# Tuning a nanobody against a MerR family regulator

Our target is a MerR family transcriptional regulator from a candidate division WOR-3 bacterium.

Target sequence: MKEKKFYSLSEACRILRVPAYTLRYWEKEFEFKFERNSAGRRIISDEQLKKLELIQHLLHREKMTIKGAKKKLQAMNSRSVEVPQAKDGREILLWLKKELIALRTTLEAGP

Starting nanobody, numbered sequentially along the chain: QVQLVESGGGLVQPGGSLRLSCAASGFISIFAIYGWFRQDPGKEREFVAALLWIGDIKAYADSVKGRFTISRDNAKNTLYLQMNNPKPEDTAVYYCARDTEDGGVNYDDGFDYWGQGTQVTVSS

Backbone model:
């Protein structure tokens, strides 16, 4: 029904606004292992699509090199983040802002 | 400059569902925090839900946790609030908001960009 959504390569290209050869290149460079359906065609999980969107942002909008983007993604994947169970919305927002600072420091474009 | 336009508000029955949308235009950064807030006349805006795009971190006010879901459509640059099982106390003007990411560190100042608001009325 709606539990786990998969996308075809062409659907992912439309969503990400990149050509198929770019996604195949990213599969190789970022060491994705796209699954295959029963017909042998690549399928991309929703989780993988979110990672590809982040890759697109780092490469195309932040203008990072492949090597830089890989390092930033590895740093992000090492973080363990749990949302606090606060009743005060202000405390939640302050915590989110502190997490943003931490992630930005990790990912900010550098030499 | 970022512009936020809410839509999808209206009248909804208790126990039903309603989806609010917030279309974002302008530069969209992965370092953005997007939020939904609501406000009754004469009162301060109340936090409802927020999403830190990078890391896919979502947070909710206790009053809506388990009933509302914040989400984002990557292809449309659109933020959503799915309101399930709304209650009369959820009646309010709902605002979409985004924290600026032009390099500032003034996270205590709240959100810099706000939509015009959309009315949600839950019938009693």
């Amino acid at each position: 029904m709606k539990e786990k959504k998969f996308y075809s390569l062409s659907e992912a290209c439309r969503i990400l606004r990149v050509p198929a050869y770019t996604l195949r290149y990213w599969e190789k460079e970022f060491e994705f292992k796209f699954e295959r359906n029963s017909a042998g065609r690549r399928i991309i999980s929703d989780e993988q699509l979110k990672k590809l969107e982040l890759i697109q942002h780092l490469l195309h909008r932040e203008k990072m090199t492949i090597k830089g983007a890989k390092k930033k993604l590895q740093a992000m994947n090492s973080r363990s983040v749990e949302v606090p169970q606060a009743k005060d919305g202000r405390e939640i927002l302050l915590w989110l802002k502190k997490e943003l600072i931490a992630l930005r420091t990790t990912l900010e474009a550098g030499p | 400059q970022v512009q936020l336009v809410e839509s999808g508000g209206g009248l909804v029955q208790p126990g039903g569902s309603l989806r609010l949308s917030c279309a974002a235009s302008g530069f969209i950064s992965i370092f953005a925090i997007y939020g939904w807030f609501r406000q009754d006349p004469g009162k301060e805006r109340e936090f409802v839900a927020a999403l830190l795009w990078i890391g896919d971190i979502k947070a909710y006010a206790d009053s809506v946790k388990g009933r509302f879901t914040i989400s984002r459509d990557n292809a449309k640059n659109t933020l959503y609030l799915q309101m399930n099982n709304p209650k009369p106390e959820d009646t309010a003007v709902y605002y979409c908001a985004r924290d600026t990411e032009d390099g500032g560190v003034n996270y205590d100042d709240g959100f810099d960009y706000w939509g015009q608001g959309t009315q949600v009325t839950v019938s009693s």

Every structure here is modeled, so take each effect on binding as a prediction rather than a measurement.

## F31Y+L52S+D56W

We begin with three swaps. Binder F31 in CDR1 rests on target L100, L107 and R104. In CDR2, L52 meets target E99 and L100, and D56 pairs with target K50.

The combination is worth a look, because it impairs predicted binding. No reliable placement emerges. Extra polarity against the leucines may hurt, but we can't separate the swaps.

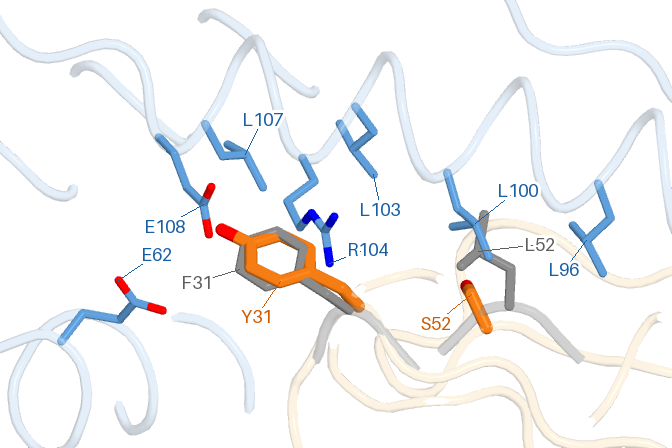
F31Y and L52S near target L100, R104 and L107, with old side chains gray, new ones orange and target residues blue. Throughout, dashed lines are the polar contacts of just the one model drawn; only those that persist from model to model count as bonds in the text.

## S29H+F31W

Binder S29 has no lasting partner, while F31 sits on that same leucine patch.

Per the model, this pair probably impairs recognition of the target. The docking is uncertain; perhaps tryptophan is too large, though histidine could also be responsible.

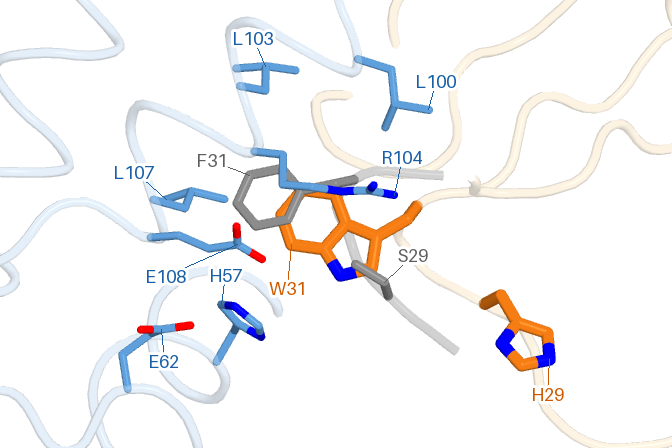
S29H and F31W near target H57, L100 and R104.

## D56N

Now we neutralize binder D56, the salt bridge partner of target K50.

In terms of binding, D56N presumably leaves us on par with the working design, still our starting sequence, which we keep. The bridge disappears, while binder F27 picks up target I15, L49 and K50. That charge pair looks dispensable.

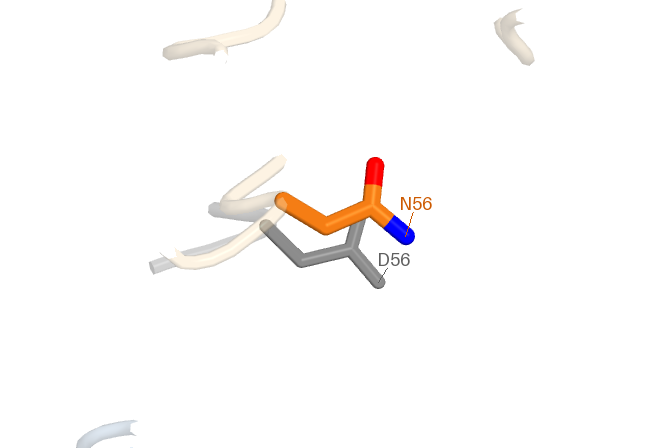
D56N, with the old binder overlaid on the new pose.

## F31S+D99N+G103P

We return to binder F31 on its leucine patch. In CDR3, D99 only grazes target K97, and G103 grazes target R104.

This trio is predicted to weaken binding, and the model cannot settle on a pose. Serine gives up the ring's hydrophobic surface, and proline may also constrain the loop.

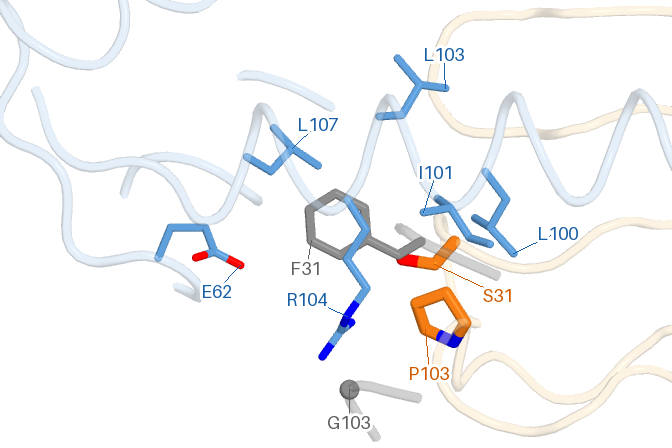
F31S and G103P near target L100, L103 and R104.

## I33Q+G110E

Binder I33 in CDR1 nestles against target L96, K97 and L100; G110 in CDR3 just brushes that lysine.

Per the model, these swaps probably impair recognition. We get no trustworthy complex. A polar amide may suit the leucines poorly, although replacing glycine could matter too.

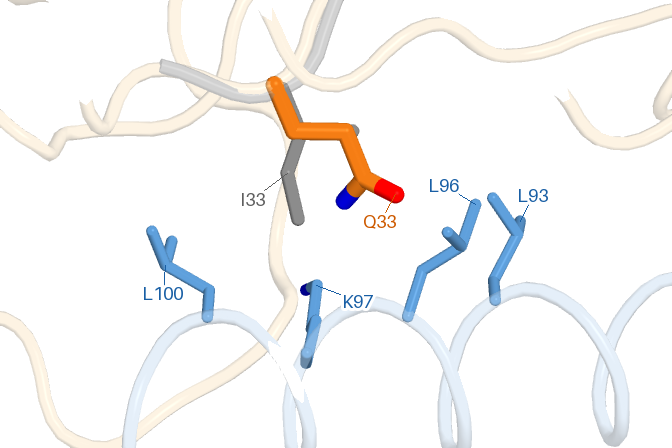
I33Q on the earlier pose, beside target L93, L96, K97 and L100.

## S29I+I30N+Y107L

Binder S29 is unengaged, I30 lies against target L54 and H57, and Y107 in CDR3 leans on target K97.

For binding, this variant is presumably inferior to the working design. Its placement is unresolved. Losing hydrophobic contact at binder position 30 is one possible cause.

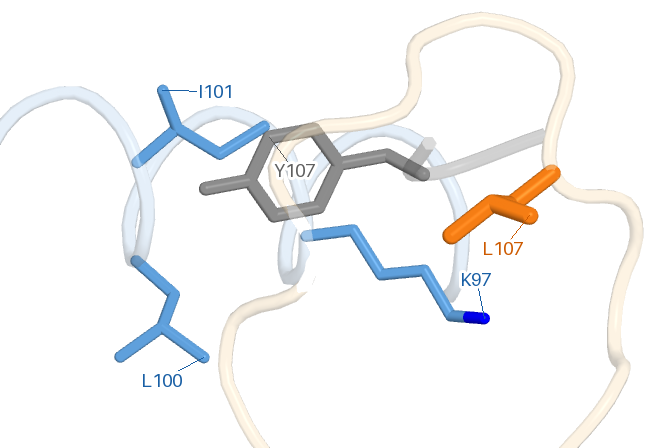
Y107L near target K97, L100 and I101.

## I54E

Binder I54 in CDR2 sits among target M76, L103 and L107.

This single swap deserves a look, because it reduces predicted binding. No convincing pose remains. The likely problem is a charge among greasy side chains, where it loses water and gains no partner.

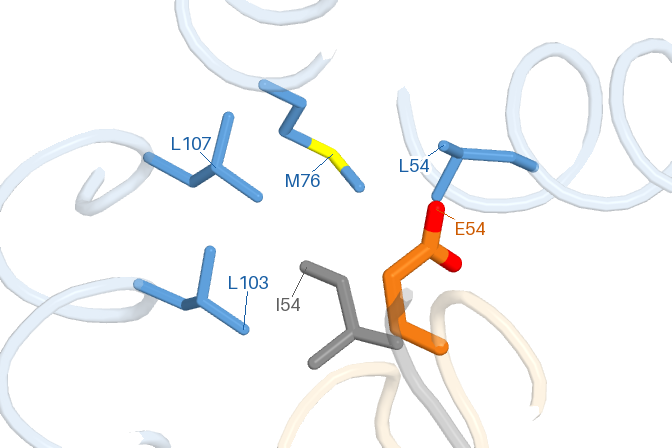
I54E on the earlier pose, beside target L54, M76, L103 and L107.

## F27Y+V105Y+D108S

Neither binder F27 in CDR1 nor V105 in CDR3 holds a steady contact, and D108 only skims target L94 and K97.

Per the model, the combination probably enhances recognition, and it becomes our working design. The pose shifts. Binder Y27 lies against target Y7, I15, L49 and K50, and hydrogen bonds to target E53. Binder Y105 reaches target H57, R61, E62 and R104, while S108 makes a backbone hydrogen bond with target K97.

Binder I28 and S29 also gain hydrogen bonds, to target K50 and E53 respectively. Better anchoring of CDR1 may explain the gain, but all three swaps make new contacts.

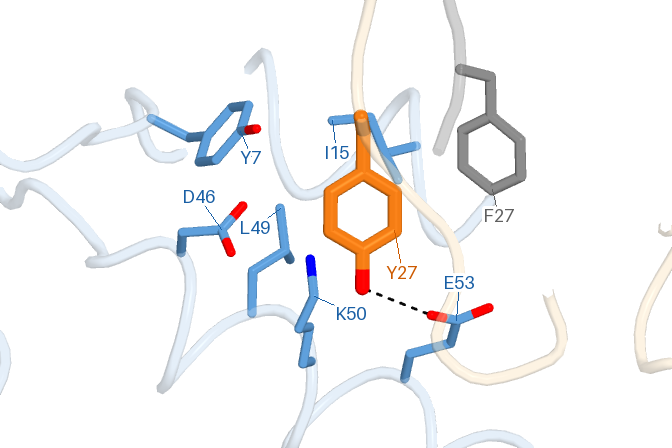
F27Y near target Y7, I15, L49, K50 and E53, with the old binder overlaid.

## Y107G

Here we strip away the side chain of binder Y107, which leans on target K97.

In binding terms, Y107G is presumably on par with the working design, so we keep tyrosine. Glycine finds no partner, and binder Y105 loses target H57, E62 and R104. Apparently these contacts contribute little.

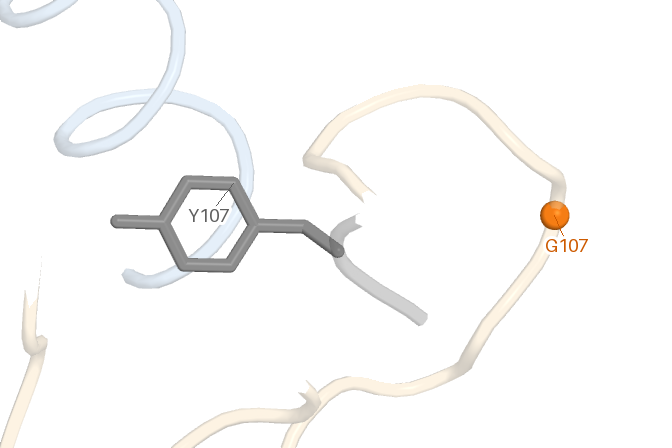
Y107G, with the old binder overlaid on the new pose.

## I30F

Binder I30 now touches target K50, E53 and L54, with a backbone hydrogen bond to E53.

I30F is instructive, because it impairs predicted binding. The model finds no dependable arrangement. With the backbone this close to the target helix, a ring probably doesn't fit.

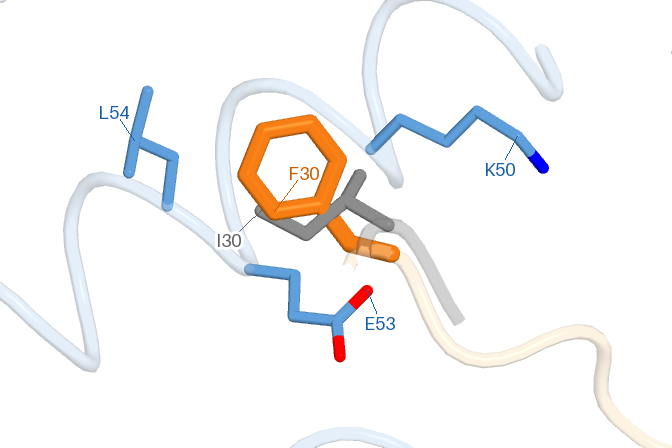
I30F on the earlier pose, beside target K50, E53 and L54.

## D102G+Y105D

Binder D102 in CDR3 has no stable partner. Y105 touches target H57, R61 and R104 and hydrogen bonds to target E62.

Per the model, this pair probably leaves recognition intact, and the working design stands. The pose moves, binder D105 sits free, and G102 only grazes target K97, L100 and I101. Again, the tyrosine's contacts seem optional.

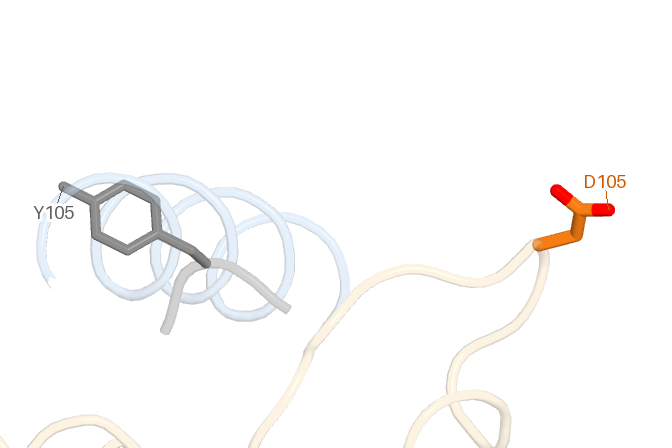
Y105D, with the old binder overlaid on the new pose.

## I30V+D99F

We trim binder I30, which sits against target K50, E53 and L54, and replace D99, now salt-bridged to target K97.

For binding, this variant is presumably superior to the working design, and we carry both swaps forward. Binder V30 keeps the backbone hydrogen bond to target E53 but releases target L54, which binder F31 takes up. Binder F99 has no steady contact. Valine may let CDR1 settle better, though we can't credit it alone.

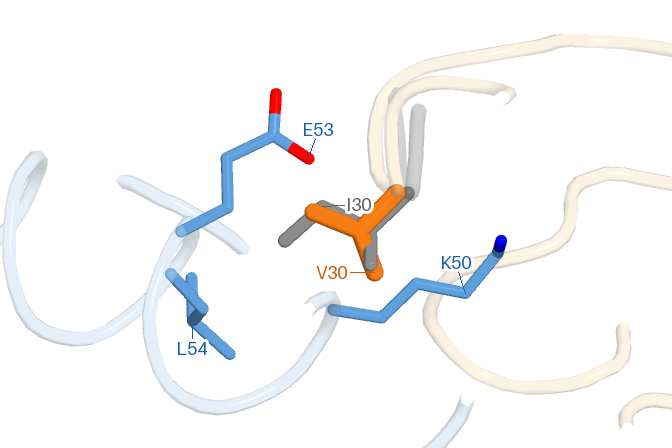
I30V beside target K50, E53 and L54.

## Y27F+V30I

These swaps restore two original residues. Binder Y27 hydrogen bonds to target E53, and V30 touches target K50 and E53.

The pair merits attention, because it weakens predicted binding. The pose shifts; binder F27 keeps the ring's packing but cannot make the hydrogen bond. Binder I30 regains target L54 as F31 loses it, and binder I28 loses its backbone bond to target K50. Either reversal could be loosening CDR1.

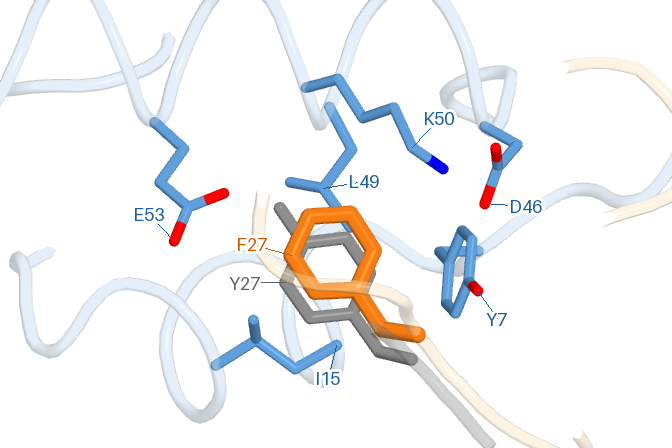
Y27F beside target Y7, I15, L49, K50 and E53.

## A59F+G103W

Binder A59 in CDR2 lightly touches target V83, I92 and L96, while G103 has no regular partner.

Per the model, these swaps probably impair recognition severely. Binder F59 reaches target L96 and W103 reaches target H57, but the pose shifts. Binder F31 loses target L100 and R104, and I33 loses target K97. The added bulk seems to displace more valuable contacts.

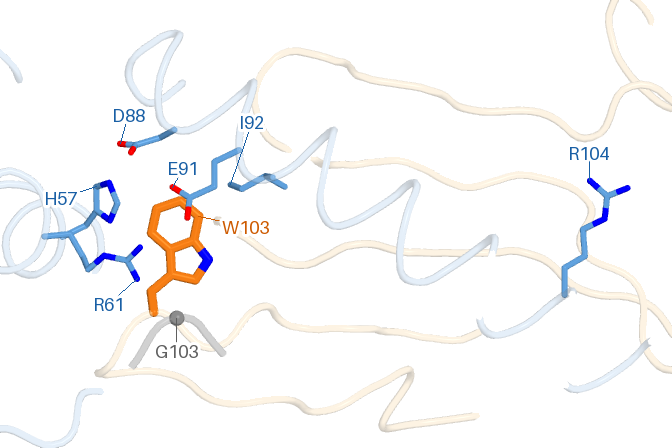
G103W near target H57, R61 and R104.

## Y27L+I57V

Binder Y27 covers the patch around target Y7 and I15 and bonds to target E53. I57 in CDR2 rests on target V81 and W95.

In binding terms, this variant is presumably far inferior to the working design. No credible pose survives. Both side chains shrink, so lost packing is plausible, as is the missing hydroxyl.

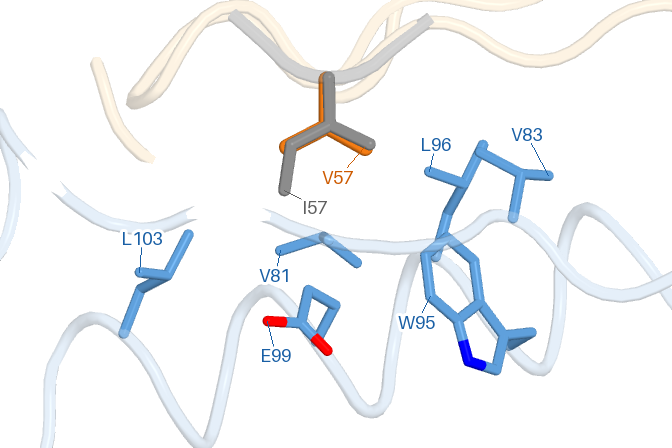
I57V on the earlier pose, near target V81, W95 and L96.

## V30Y+I54L

Binder V30 lies against target K50 and E53, and I54 against target L54, M76 and L103.

This pair is worth examining, because it sharply reduces predicted binding. The complex is unresolved. Tyrosine probably crowds position 30, echoing phenylalanine, so we can't judge leucine at 54 independently.

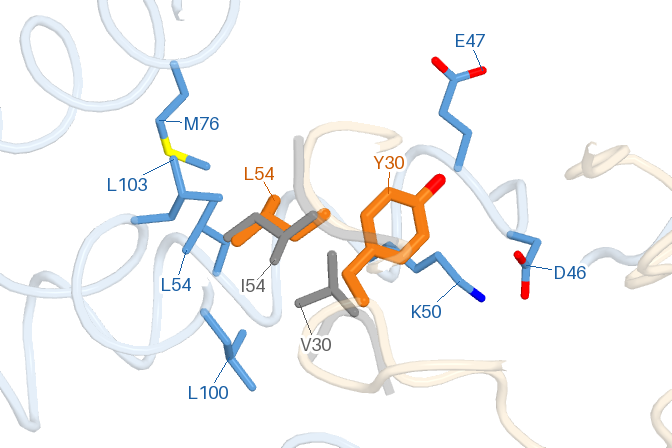
V30Y and I54L on the earlier pose, near target K50, L54, M76 and L103.

## F99E+F111W

Binder F99 and F111, both in CDR3, currently lack steady contacts.

Per the model, this pair probably enhances recognition, and it becomes the working design. Binder E99 forms a salt bridge with target K97, W111 hydrogen bonds to the backbone of target G89, and both touch target L93. Framework residues F37 and F47 gain target G89 and A86, respectively. Both swaps plausibly help by combining packing with a polar partner.

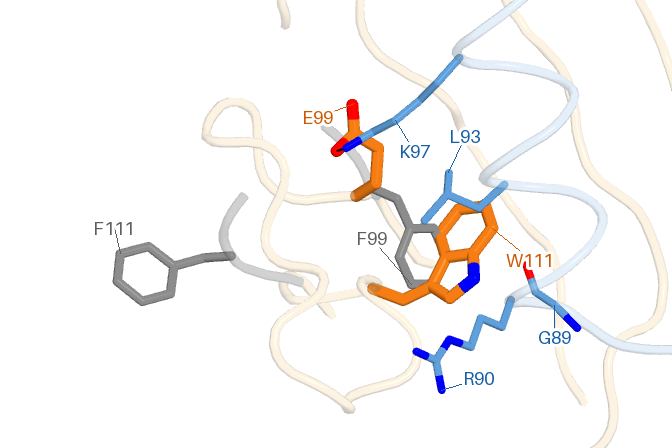
F99E and F111W near target G89, L93 and K97, with the old binder overlaid.

## Y27F+G55R

Binder Y27 still packs around target Y7 and bonds to target E53, while G55 in CDR2 just brushes target L103.

For binding, this variant is presumably far inferior to the working design. The model cannot place it reliably. The lost hydroxyl may contribute, as may a long, charged arginine beside a leucine.

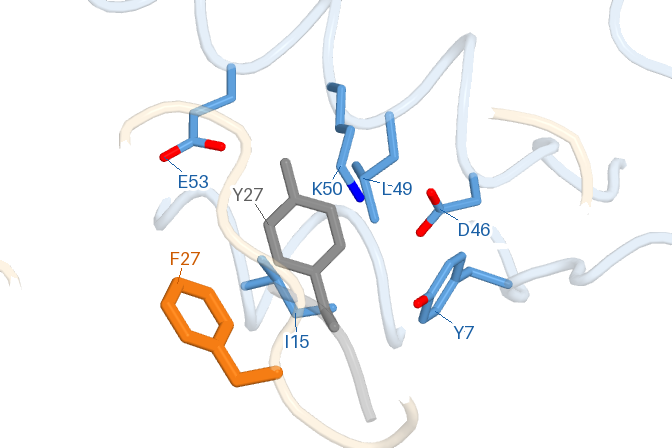
Y27F on the earlier pose, near target Y7, K50 and E53.

## Y107H

By now, binder Y107 has no lasting contact with the target.

Y107H is worth a look, because it improves predicted binding, and we keep it. Histidine makes no steady contact either, so the contacts don't explain the gain.

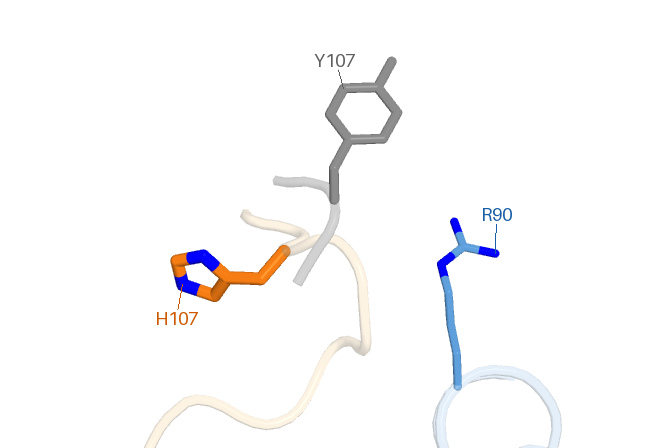
Y107H near target R90.

## What this target wants

Our best design carries F27Y+I30V+D99E+V105Y+Y107H+D108S+F111W. Its predicted binding is far better than the start's, with moderate confidence in the interface.

Final sequence: QVQLVESGGGLVQPGGSLRLSCAASGYISVFAIYGWFRQDPGKEREFVAALLWIGDIKAYADSVKGRFTISRDNAKNTLYLQMNNPKPEDTAVYYCARETEDGGYNHSDGWDYWGQGTQVTVSS

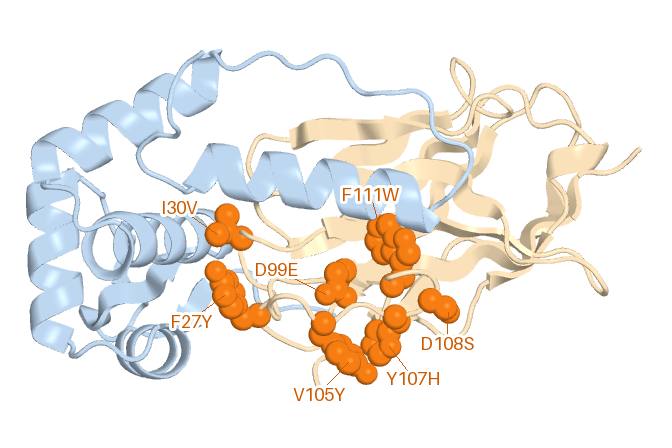
The final complex, with the target pale blue, the binder pale orange and changed side chains as orange spheres.

The predictions favor a CDR1 fitted closely around target K50 and E53. That means tyrosine at binder position 27, offering both a ring and a hydroxyl, and a compact valine at 30. Every variant replacing Y27 fares worse, though each includes another swap.

They also favor hydrophobic binder residues F31, I33, L52 and I54 against the target's leucine-rich surfaces, with I57 on target V81 and W95. In CDR3, the preferred pair is E99, facing target K97, and W111, reaching target G89 and L93. Histidine is favored at binder position 107, for reasons that remain unclear.

The models argue against rings at binder position 30, an acidic residue at 54, and bulky aromatics at 59 and 103 together. The charge of binder D56 and the contacts of Y105 appear expendable, so the predictions favor protecting the CDR1 fit and the hydrophobic contacts first.